# Recognizing a hydrophobic helical surface on the small-conductance mechanosensitive channel

A surface rich in leucine, alanine and glycine offers a binder few charges to pair with and few side chains to hydrogen bond with. That is the problem posed by this site on the bacterial small-conductance mechanosensitive channel, a largely nonpolar helical stretch flanked by loop and strand residues.

Target sequence: MALAIGMAWSGLLANLAAGGFIIVLRPFKVGDMISAAGVTGTVVEIGLFVTSINASENVLNLVGNNKIFSDTIINFSSNDFRSVELTAILPGTADEQAIIPRLKDQIARLPNVLSSPAVDVHLSSTTADSITLSVRPYCHNNHYDSVHRQTLALIRALMLNMSERHA

Starting minibinder, 64 residues: SDEDDKKLLDSFLKFARYFKRKYIEYKKNVDQEDEDIKAELKQLKGYYDLLTILEKAVKKQLNQ

This is the structural model for those sequences.
């Protein structure tokens, strides 16, 4: 009775103690997007022993608190601002030295794009037929989806205009 | 919510107190000279002490 109970308690206590650390230290809260213990998703519930994370495709994961706490916890929601990371693929004949400043200015004028840190646009790769620009505006976390969508629209308009001119 | 947070903190205190009571009862009822039981008691004492620290922190948070 006593020895078997003691061994069973070790697993429960590890999860309870980790739960206590999560509650007190708040490395994340309900609603945050995190990556921990091999799971990436939105925190739905923090319990005494397990944390519920809604992963991609709306798949709910129940993860033991000890497993979360003993691994790296990446919180995508903890900082006041984050980068939106996009790419633009242009014809190899494109003049990136002229395009980059214009694209930076257009993106900087979008709603909710931060001026500090400034929008980063730079050449990331080249092939014989194409060039690839890395495009990184910054925004507060609650504006991520809208800034992503609006920046993507500017990139698509650029790519379509460049494609039409070369056709 | 604030109410859900307070419920979770209160539940943590209840379970921590329950374990600490059960630890004392377990220790009284086992052969403390058995080497396997000694190792187990050392591990459980570690959790007992950790839960005591966490209880203090949770109580402070409830009073905010």
């Amino acid at each position: 009775m006593a020895l078997a109970i003691g061994m069973a308690w070790s697993g429960l206590l590890a999860n309870l103690a980790a739960g206590g650390f999560i509650i007190v230290l708040r490395p994340f809260k309900v609603g945050d997007m995190i990556s921990a213990a091999g799971v990436t998703g939105t925190v739905v519930e923090i319990g005494l022993f397990v944390t519920s994370i809604n992963a991609s495709e709306n798949v709910l994961n129940l993860v033991g608190n000890n497993k979360i706490f003993s691994d790296t916890i990446i919180n995508f929601s903890s900082n006041d601002f984050r980068s939106v990371e996009l790419t633009a693929i242009l014809p190899g004949t494109a003049d990136e030295q002229a395009i980059i400043p214009r694209l930076k200015d257009q993106i900087a004028r979008l709603p909710n794009v931060l001026s500090s840190p400034a929008v980063d646009v730079h050449l990331s790769s080249t092939t014989a037929d194409s060039i690839t620009l890395s495009v990184r505006p910054y925004c507060h976390n609650n504006h991520y989806d809208s800034v992503h969508r609006q920046t993507l629209a500017l990139i698509r308009a650029l790519m379509l205009n460049m494609s039409e001119r070369h056709a | 919510s604030d109410e859900d947070d307070k419920k979770l903190l209160d539940s943590f205190l209840k379970f921590a107190r329950y374990f600490k009571r059960k630890y004392i009862e377990y220790k009284k009822n086992v052969d403390q000279e058995d080497e396997d039981i000694k190792a187990e008691l050392k591990q459980l004492k570690g959790y007992y002490d950790l839960l005591t620290i966490l209880e203090k922190a949770v109580k402070k948070q409830l009073n905010q």

The binder lays two helices along the site, from target Ala2 at one end to target Val24 and Arg26 at the other. Its first helix also reaches target Ile46, Gly47 and Leu48. All structures and binding effects described here come from computation rather than experiment.

Each trial places one or two mutations in the parent sequence, meaning the best binder so far, and is judged against that parent.

## Along both binder helices

Trial 1 combines p.Glu40Trp and p.Leu51Val in the second helix. Binder Glu40 lies against target Leu3 and Gly6 and hydrogen bonds to the backbone of Gly6 and Met7, while binder Leu51 touches target Leu16. The predicted effect is negative. The variant cannot be placed on the target with confidence, so no contacts are available to explain the result.

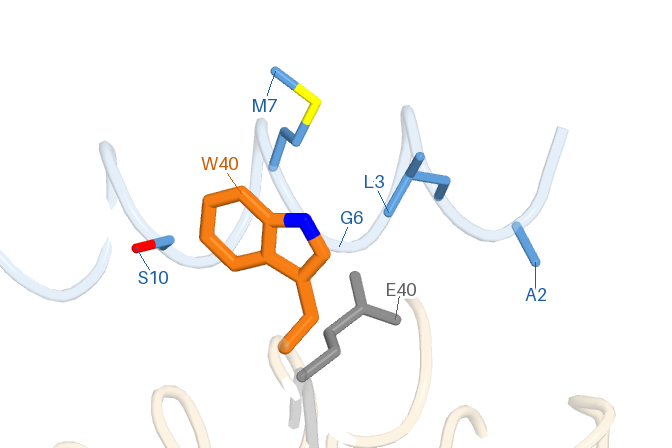
The p.Glu40Trp site, with the old side chain in gray, the new one in orange, and target Ala2, Leu3, Gly6, Met7 and Ser10 in blue. Each close-up shows one of several predicted models, with close polar atoms joined by dashes; the text follows the consensus of the predictions, so the two can differ.

Trial 2 makes p.Leu8Arg in the first helix, where the leucine nestles among target Ile23, Ile46, Gly47 and Leu48. The mutation is predicted to impair binding. Again no reliable bound arrangement emerges, although burying a charge in such a nonpolar patch would plausibly be costly.

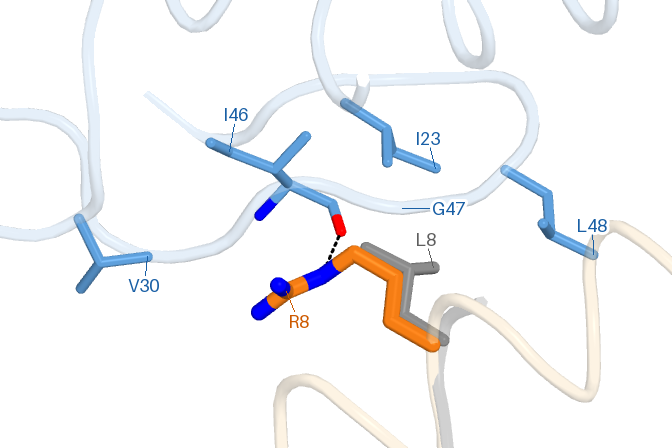
Binder p.Leu8Arg beside target Ile23, Val30, Ile46, Gly47 and Leu48.

In trial 3, p.Phe15Ala removes a first-helix ring that rests on target Leu16 and Leu48. The calculation favors the change, and it enters the parent sequence. Ala15 keeps only the Leu16 contact. Elsewhere, binder Ile37 gains target Ala2, binder Leu44 meets target Trp9 as binder Tyr18 and Phe19 leave it, and binder Glu40 loses its bond to target Met7. The smaller side chain may let the helices settle into a better overall fit.

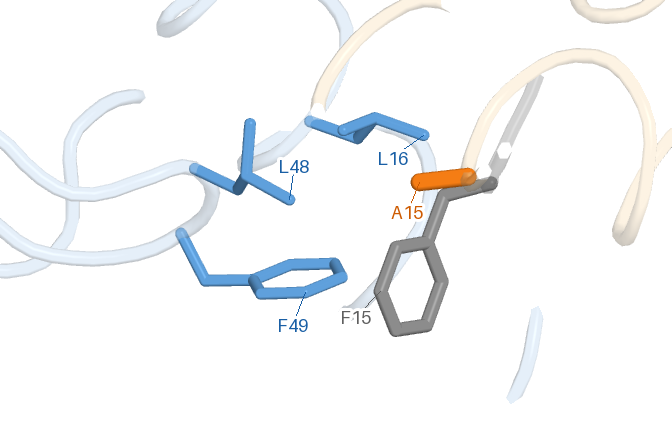
Binder p.Phe15Ala with target Leu16, Leu48 and Phe49.

Trial 4 pairs p.Glu40Val with p.Leu50Ile in the second helix. Glu40 now touches target Ala2 and Gly6, bonding to the latter's backbone, and binder Leu50 covers target Ala17 and Phe21. The pair is expected to enhance affinity, and both mutations are carried forward. Val40 retains target Gly6, and Ile50 retains target Phe21. Binder Phe19, Tyr26 and Asp36 pick up target Trp9, Gly6 and Leu3, respectively, while binder Leu8 slips off target Gly47. A compact, uncharged valine may suit the flat surface over a glycine, but neither mutation is tested alone.

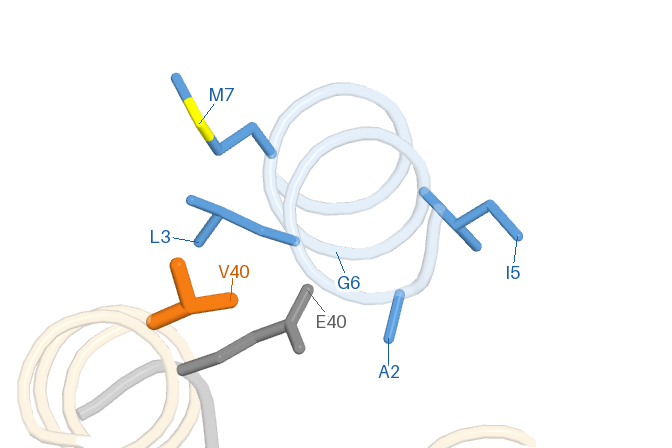
Binder p.Glu40Val opposite target Ala2, Leu3, Ile5, Gly6 and Met7.

## Around target Trp9, Leu13 and Ile23

Trial 5 introduces p.Phe19Met at a first-helix position touching target Trp9, Leu13, Leu16 and Phe49. Predicted binding is essentially unchanged, and the parent sequence stays. Methionine lies against target Leu12, Leu13 and Leu16, apparently exchanging one adequate set of nonpolar contacts for another.

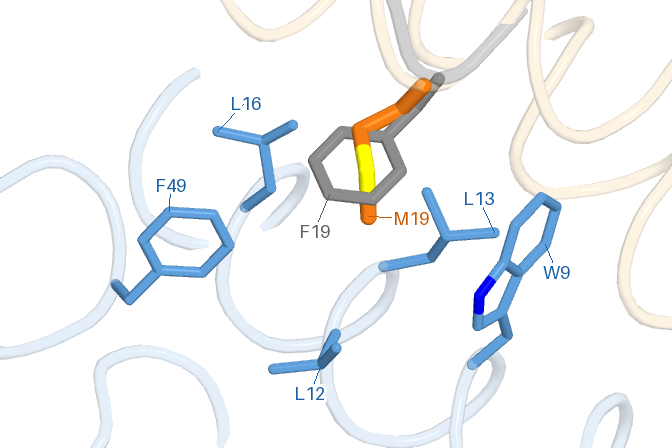
Binder p.Phe19Met among target Trp9, Leu12, Leu13, Leu16 and Phe49.

Trial 6 alters the first helix with p.Leu8Val and p.Tyr23Phe. The leucine spans target Ile23 and Ile46, whereas the tyrosine has no persistent partner on the target. This combination is disfavored by the calculation. Valine reaches Ile23 but not Ile46, and the new phenylalanine only grazes target Trp9. The shorter reach at position 8 is a likely cause, though the paired change leaves doubt.

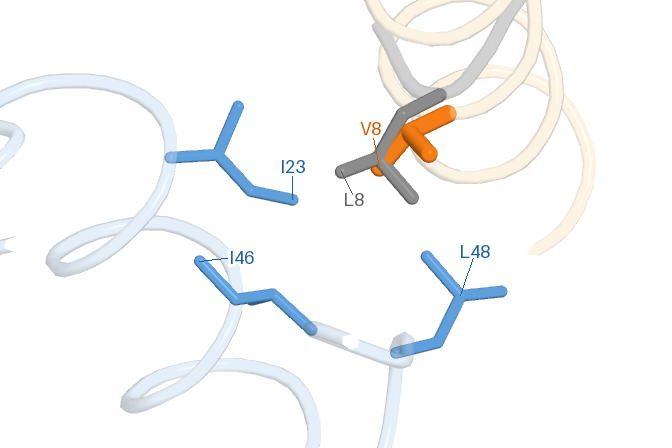
Binder p.Leu8Val next to target Ile23, Ile46 and Leu48.

In trial 7, p.Tyr47Asp replaces a second-helix ring lying across target Leu13, Ala14 and Ala17. The mutation is expected to reduce affinity. Aspartate holds only Leu13, although binder Leu51 takes up target Ala17. A short carboxylate probably covers this surface poorly and sheds water without finding a countercharge.

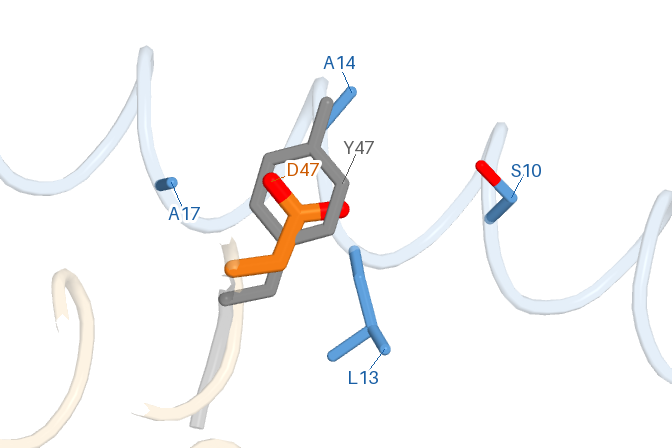
Binder p.Tyr47Asp over target Ser10, Leu13, Ala14 and Ala17.

## Near the polar side chains of target Arg26 and Ser10

Trial 8 joins p.Asp5Glu to p.Tyr23Phe in the first helix. Asp5 forms a salt bridge with target Arg26, and binder Tyr23 makes no lasting contact. The predicted effect is neutral, so neither is kept. Glutamate preserves the bridge, the phenylalanine brushes target Trp9, and binder Tyr26 gains that same indole. The bridge seems to accept either acid, and the tolerance of p.Tyr23Phe here points toward valine as the liability in trial 6.

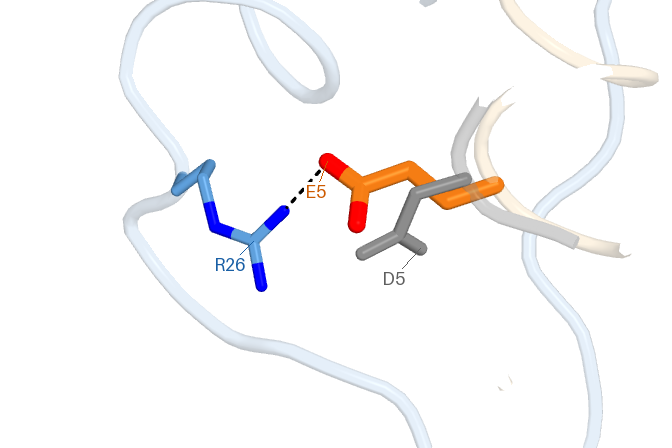
Binder p.Asp5Glu facing target Arg26.

Trial 9 changes neighbors in the second helix with p.Gln43Met and p.Leu44Gly. The glutamine hydrogen bonds to target Ser10, and the leucine presses against target Trp9 and Ser10. The predicted effect is strongly negative. Methionine touches Ser10 without the hydrogen bond, and glycine scarcely reaches target Ser10 and Leu13; binder Leu51 gains target Ala17. Lost polar pairing, lost packing and glycine's low helix propensity could all contribute.

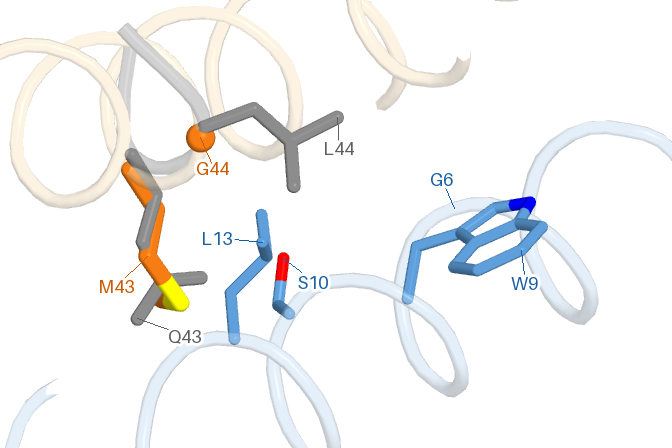
Binder p.Leu44Gly and p.Gln43Met with target Gly6, Trp9, Ser10 and Leu13.

Trial 10 places p.Ser11Leu in the first helix and p.Tyr47Gly in the second. The serine contacts target Leu48, and the tyrosine covers target Leu13, Ala14 and Ala17. Together they are predicted to impair binding. Leu11 stays on target Leu48, while Gly47 makes only glancing contact with target Leu13, which binder Leu51 now meets. As in trial 7, reduced coverage by position 47 is a plausible cause, though it is not isolated here.

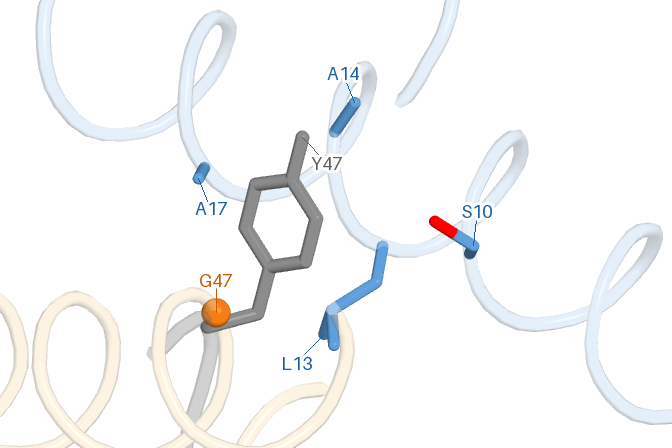
Binder p.Tyr47Gly beside target Ser10, Leu13, Ala14 and Ala17.

## Around target Leu16 and Gly20

Trial 11 tests p.Phe12Gln, at a first-helix ring seated among target Leu16, Gly20, Ile23 and Leu48. The mutation is expected to reduce affinity sharply. Glutamine hydrogen bonds to the Leu16 backbone and keeps Gly20 and Ile23, but no longer packs against either leucine. Binder Ser11 also loses target Leu48, and binder Phe19 loses target Trp9. Glycine leaves a hollow on a helix surface, and a polar amide probably fills this one much less well than a phenyl ring.

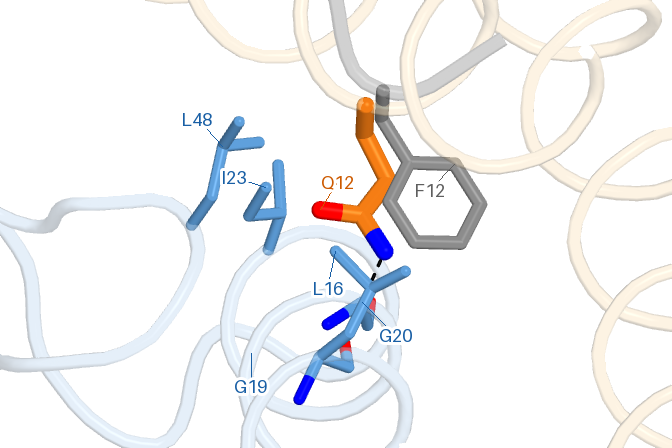
Binder p.Phe12Gln among target Leu16, Gly19, Gly20, Ile23 and Leu48.

Trial 12 changes the same ring with p.Phe12Tyr and adds p.Ile50Trp, where the isoleucine leans on target Phe21. The calculation strongly disfavors the pair. Tyrosine bonds to the backbone of target Leu16 and contacts Leu16, Gly20 and Leu48, but not Ile23. Tryptophan finds no stable contact. The hydroxyl may shift the ring in its hollow, the loss of the Phe21 contact may matter, or both.

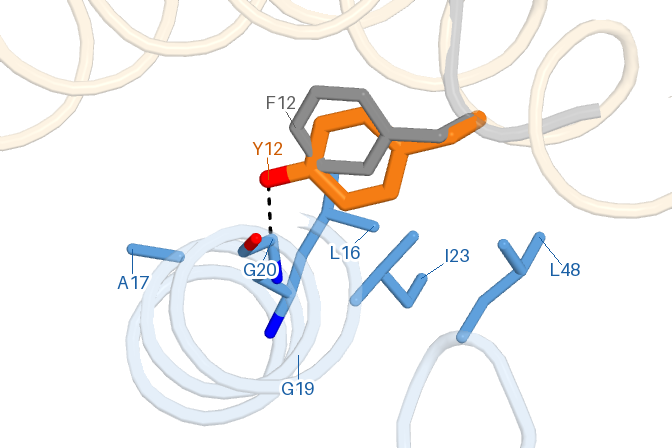
Binder p.Phe12Tyr with target Leu16, Ala17, Gly19, Gly20, Ile23 and Leu48.

Trial 13 brings p.Leu9Lys and p.Phe19Glu into the first helix. The leucine touches target Ile23, and the phenylalanine meets target Trp9, Leu13, Leu16 and Phe49. The pair is predicted to improve binding and joins the parent sequence. Lysine maintains the Ile23 contact, presumably through its methylene groups. Glutamate keeps Leu13 and hydrogen bonds to Trp9, against which binder Tyr26 now also rests. Pairing with the indole NH may repay the lost nonpolar contact, but the credit cannot be divided between the mutations.

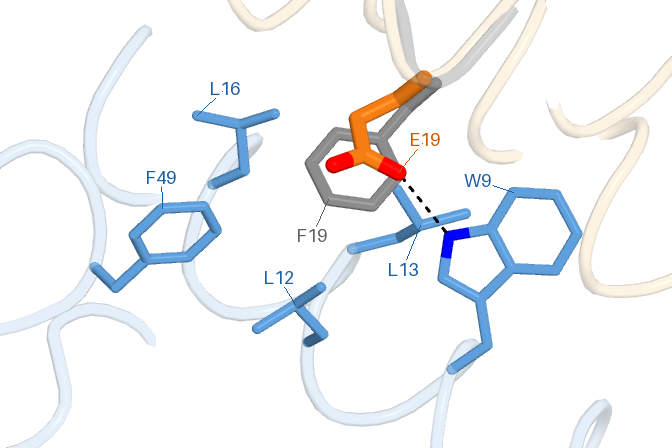
Binder p.Phe19Glu near target Trp9, Leu12, Leu13, Leu16 and Phe49.

Trial 14 combines p.Ala15Leu and p.Leu54Phe, one in each helix. The alanine touches target Leu16, and the leucine lies over target Ala17, Gly20 and Phe21. Here the predicted effect is negative. Leu15 extends to target Leu48 and Phe49, while Phe54 trades target Ala17 for Val24. Binder Leu8 gains target Leu48 as binder Ser11 loses it, and binder Ile50 loses target Phe21. The larger side chains may win their contacts by displacing neighbors, consistent with the preference for alanine in trial 3.

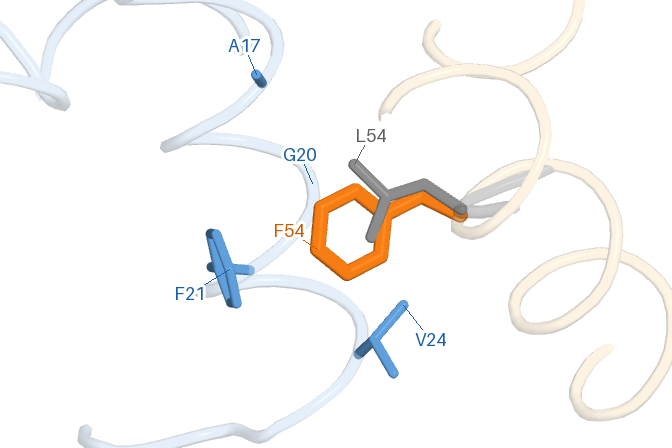
Binder p.Leu54Phe over target Ala17, Gly20, Phe21 and Val24.

## The second helix over target Ser10 and Leu13

Trial 15 makes p.Tyr47Gln and p.Val58Ile. In this parent the tyrosine rests on target Leu13 and Ala14, and the valine just skims target Ile23 and Val24. The calculation shows no clear preference, and the parent sequence is retained. Glutamine contacts target Ser10 and Leu13, hydrogen bonding to both the side chain and backbone of the serine. Isoleucine sits more fully on target Ile23 and Val24. Either gain might offset the missing ring.

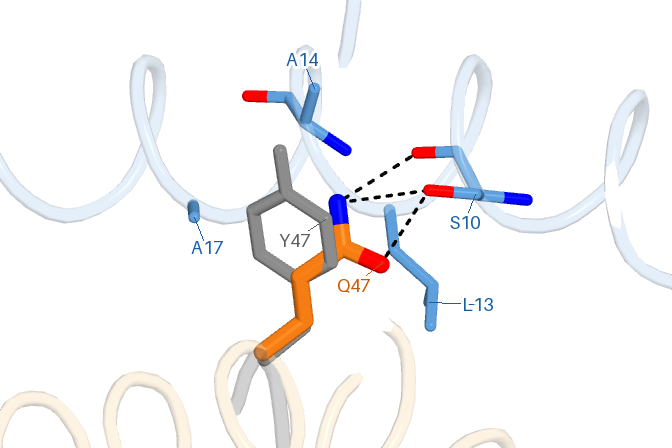
Binder p.Tyr47Gln with target Ser10, Leu13, Ala14 and Ala17.

In trial 16, p.Leu44Lys replaces the leucine that adjoins target Trp9 and Ser10. The change is predicted to impair binding. Lysine runs along target Gly6, Trp9 and Leu13 and hydrogen bonds to Ser10 and the Gly6 backbone. These added contacts do not explain the outcome; the cost of partly burying a charge may outweigh them.

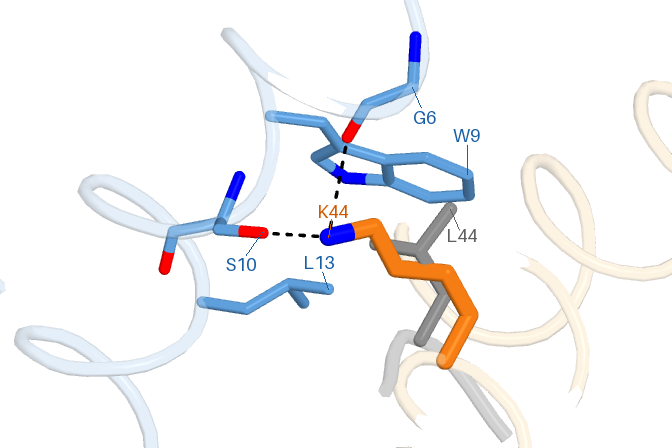
Binder p.Leu44Lys beside target Gly6, Trp9, Ser10 and Leu13.

## The whole interface

The best design in the series is that of trial 13, carrying p.Leu9Lys, p.Phe15Ala, p.Phe19Glu, p.Glu40Val and p.Leu50Ile. It is predicted to bind far better than the start, and its interface is modelled with confidence.

Final sequence: SDEDDKKLKDSFLKAARYEKRKYIEYKKNVDQEDEDIKAVLKQLKGYYDILTILEKAVKKQLNQ

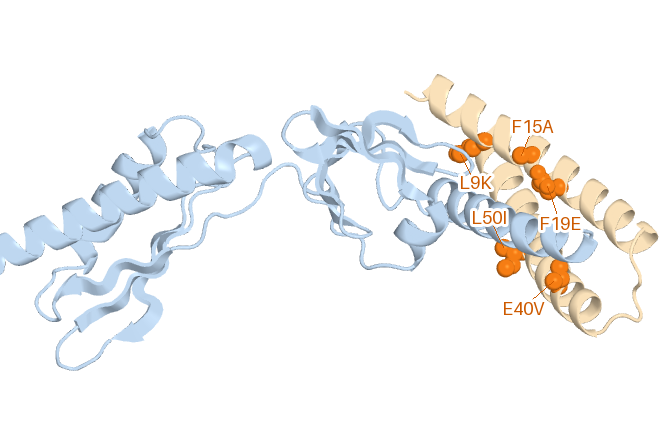
The final complex, with the target in pale blue, the binder in pale orange, and side chains that differ from the start as orange spheres.

The predictions favor a binder whose nonpolar side chains match the target's contours. On the first helix, this means phenylalanine at position 12 over target Gly20, leucine at 8 reaching target Ile23 and Ile46, and a small residue at 15. On the second, they favor leucine at 44 against target Trp9 and, as a pair, valine at 40 and isoleucine at 50. Position 47 is served by tyrosine, or comparably by glutamine when isoleucine occupies 58.

Polar groups fare best in the calculation where the target supplies a partner: either acid at binder position 5 for target Arg26, glutamine at 43 for target Ser10, and glutamate at 19 for target Trp9, the last tested only alongside lysine at 9. A new hydrogen bond is not sufficient in itself, since glutamine at 12 and lysine at 44 are both disfavored. The predictions also argue against arginine at 8 and aspartate at 47. From paired mutations only, they caution against valine at 8, tyrosine at 12, glycine at 44 or 47, and bulky aromatic rings at 40, 50 or 54.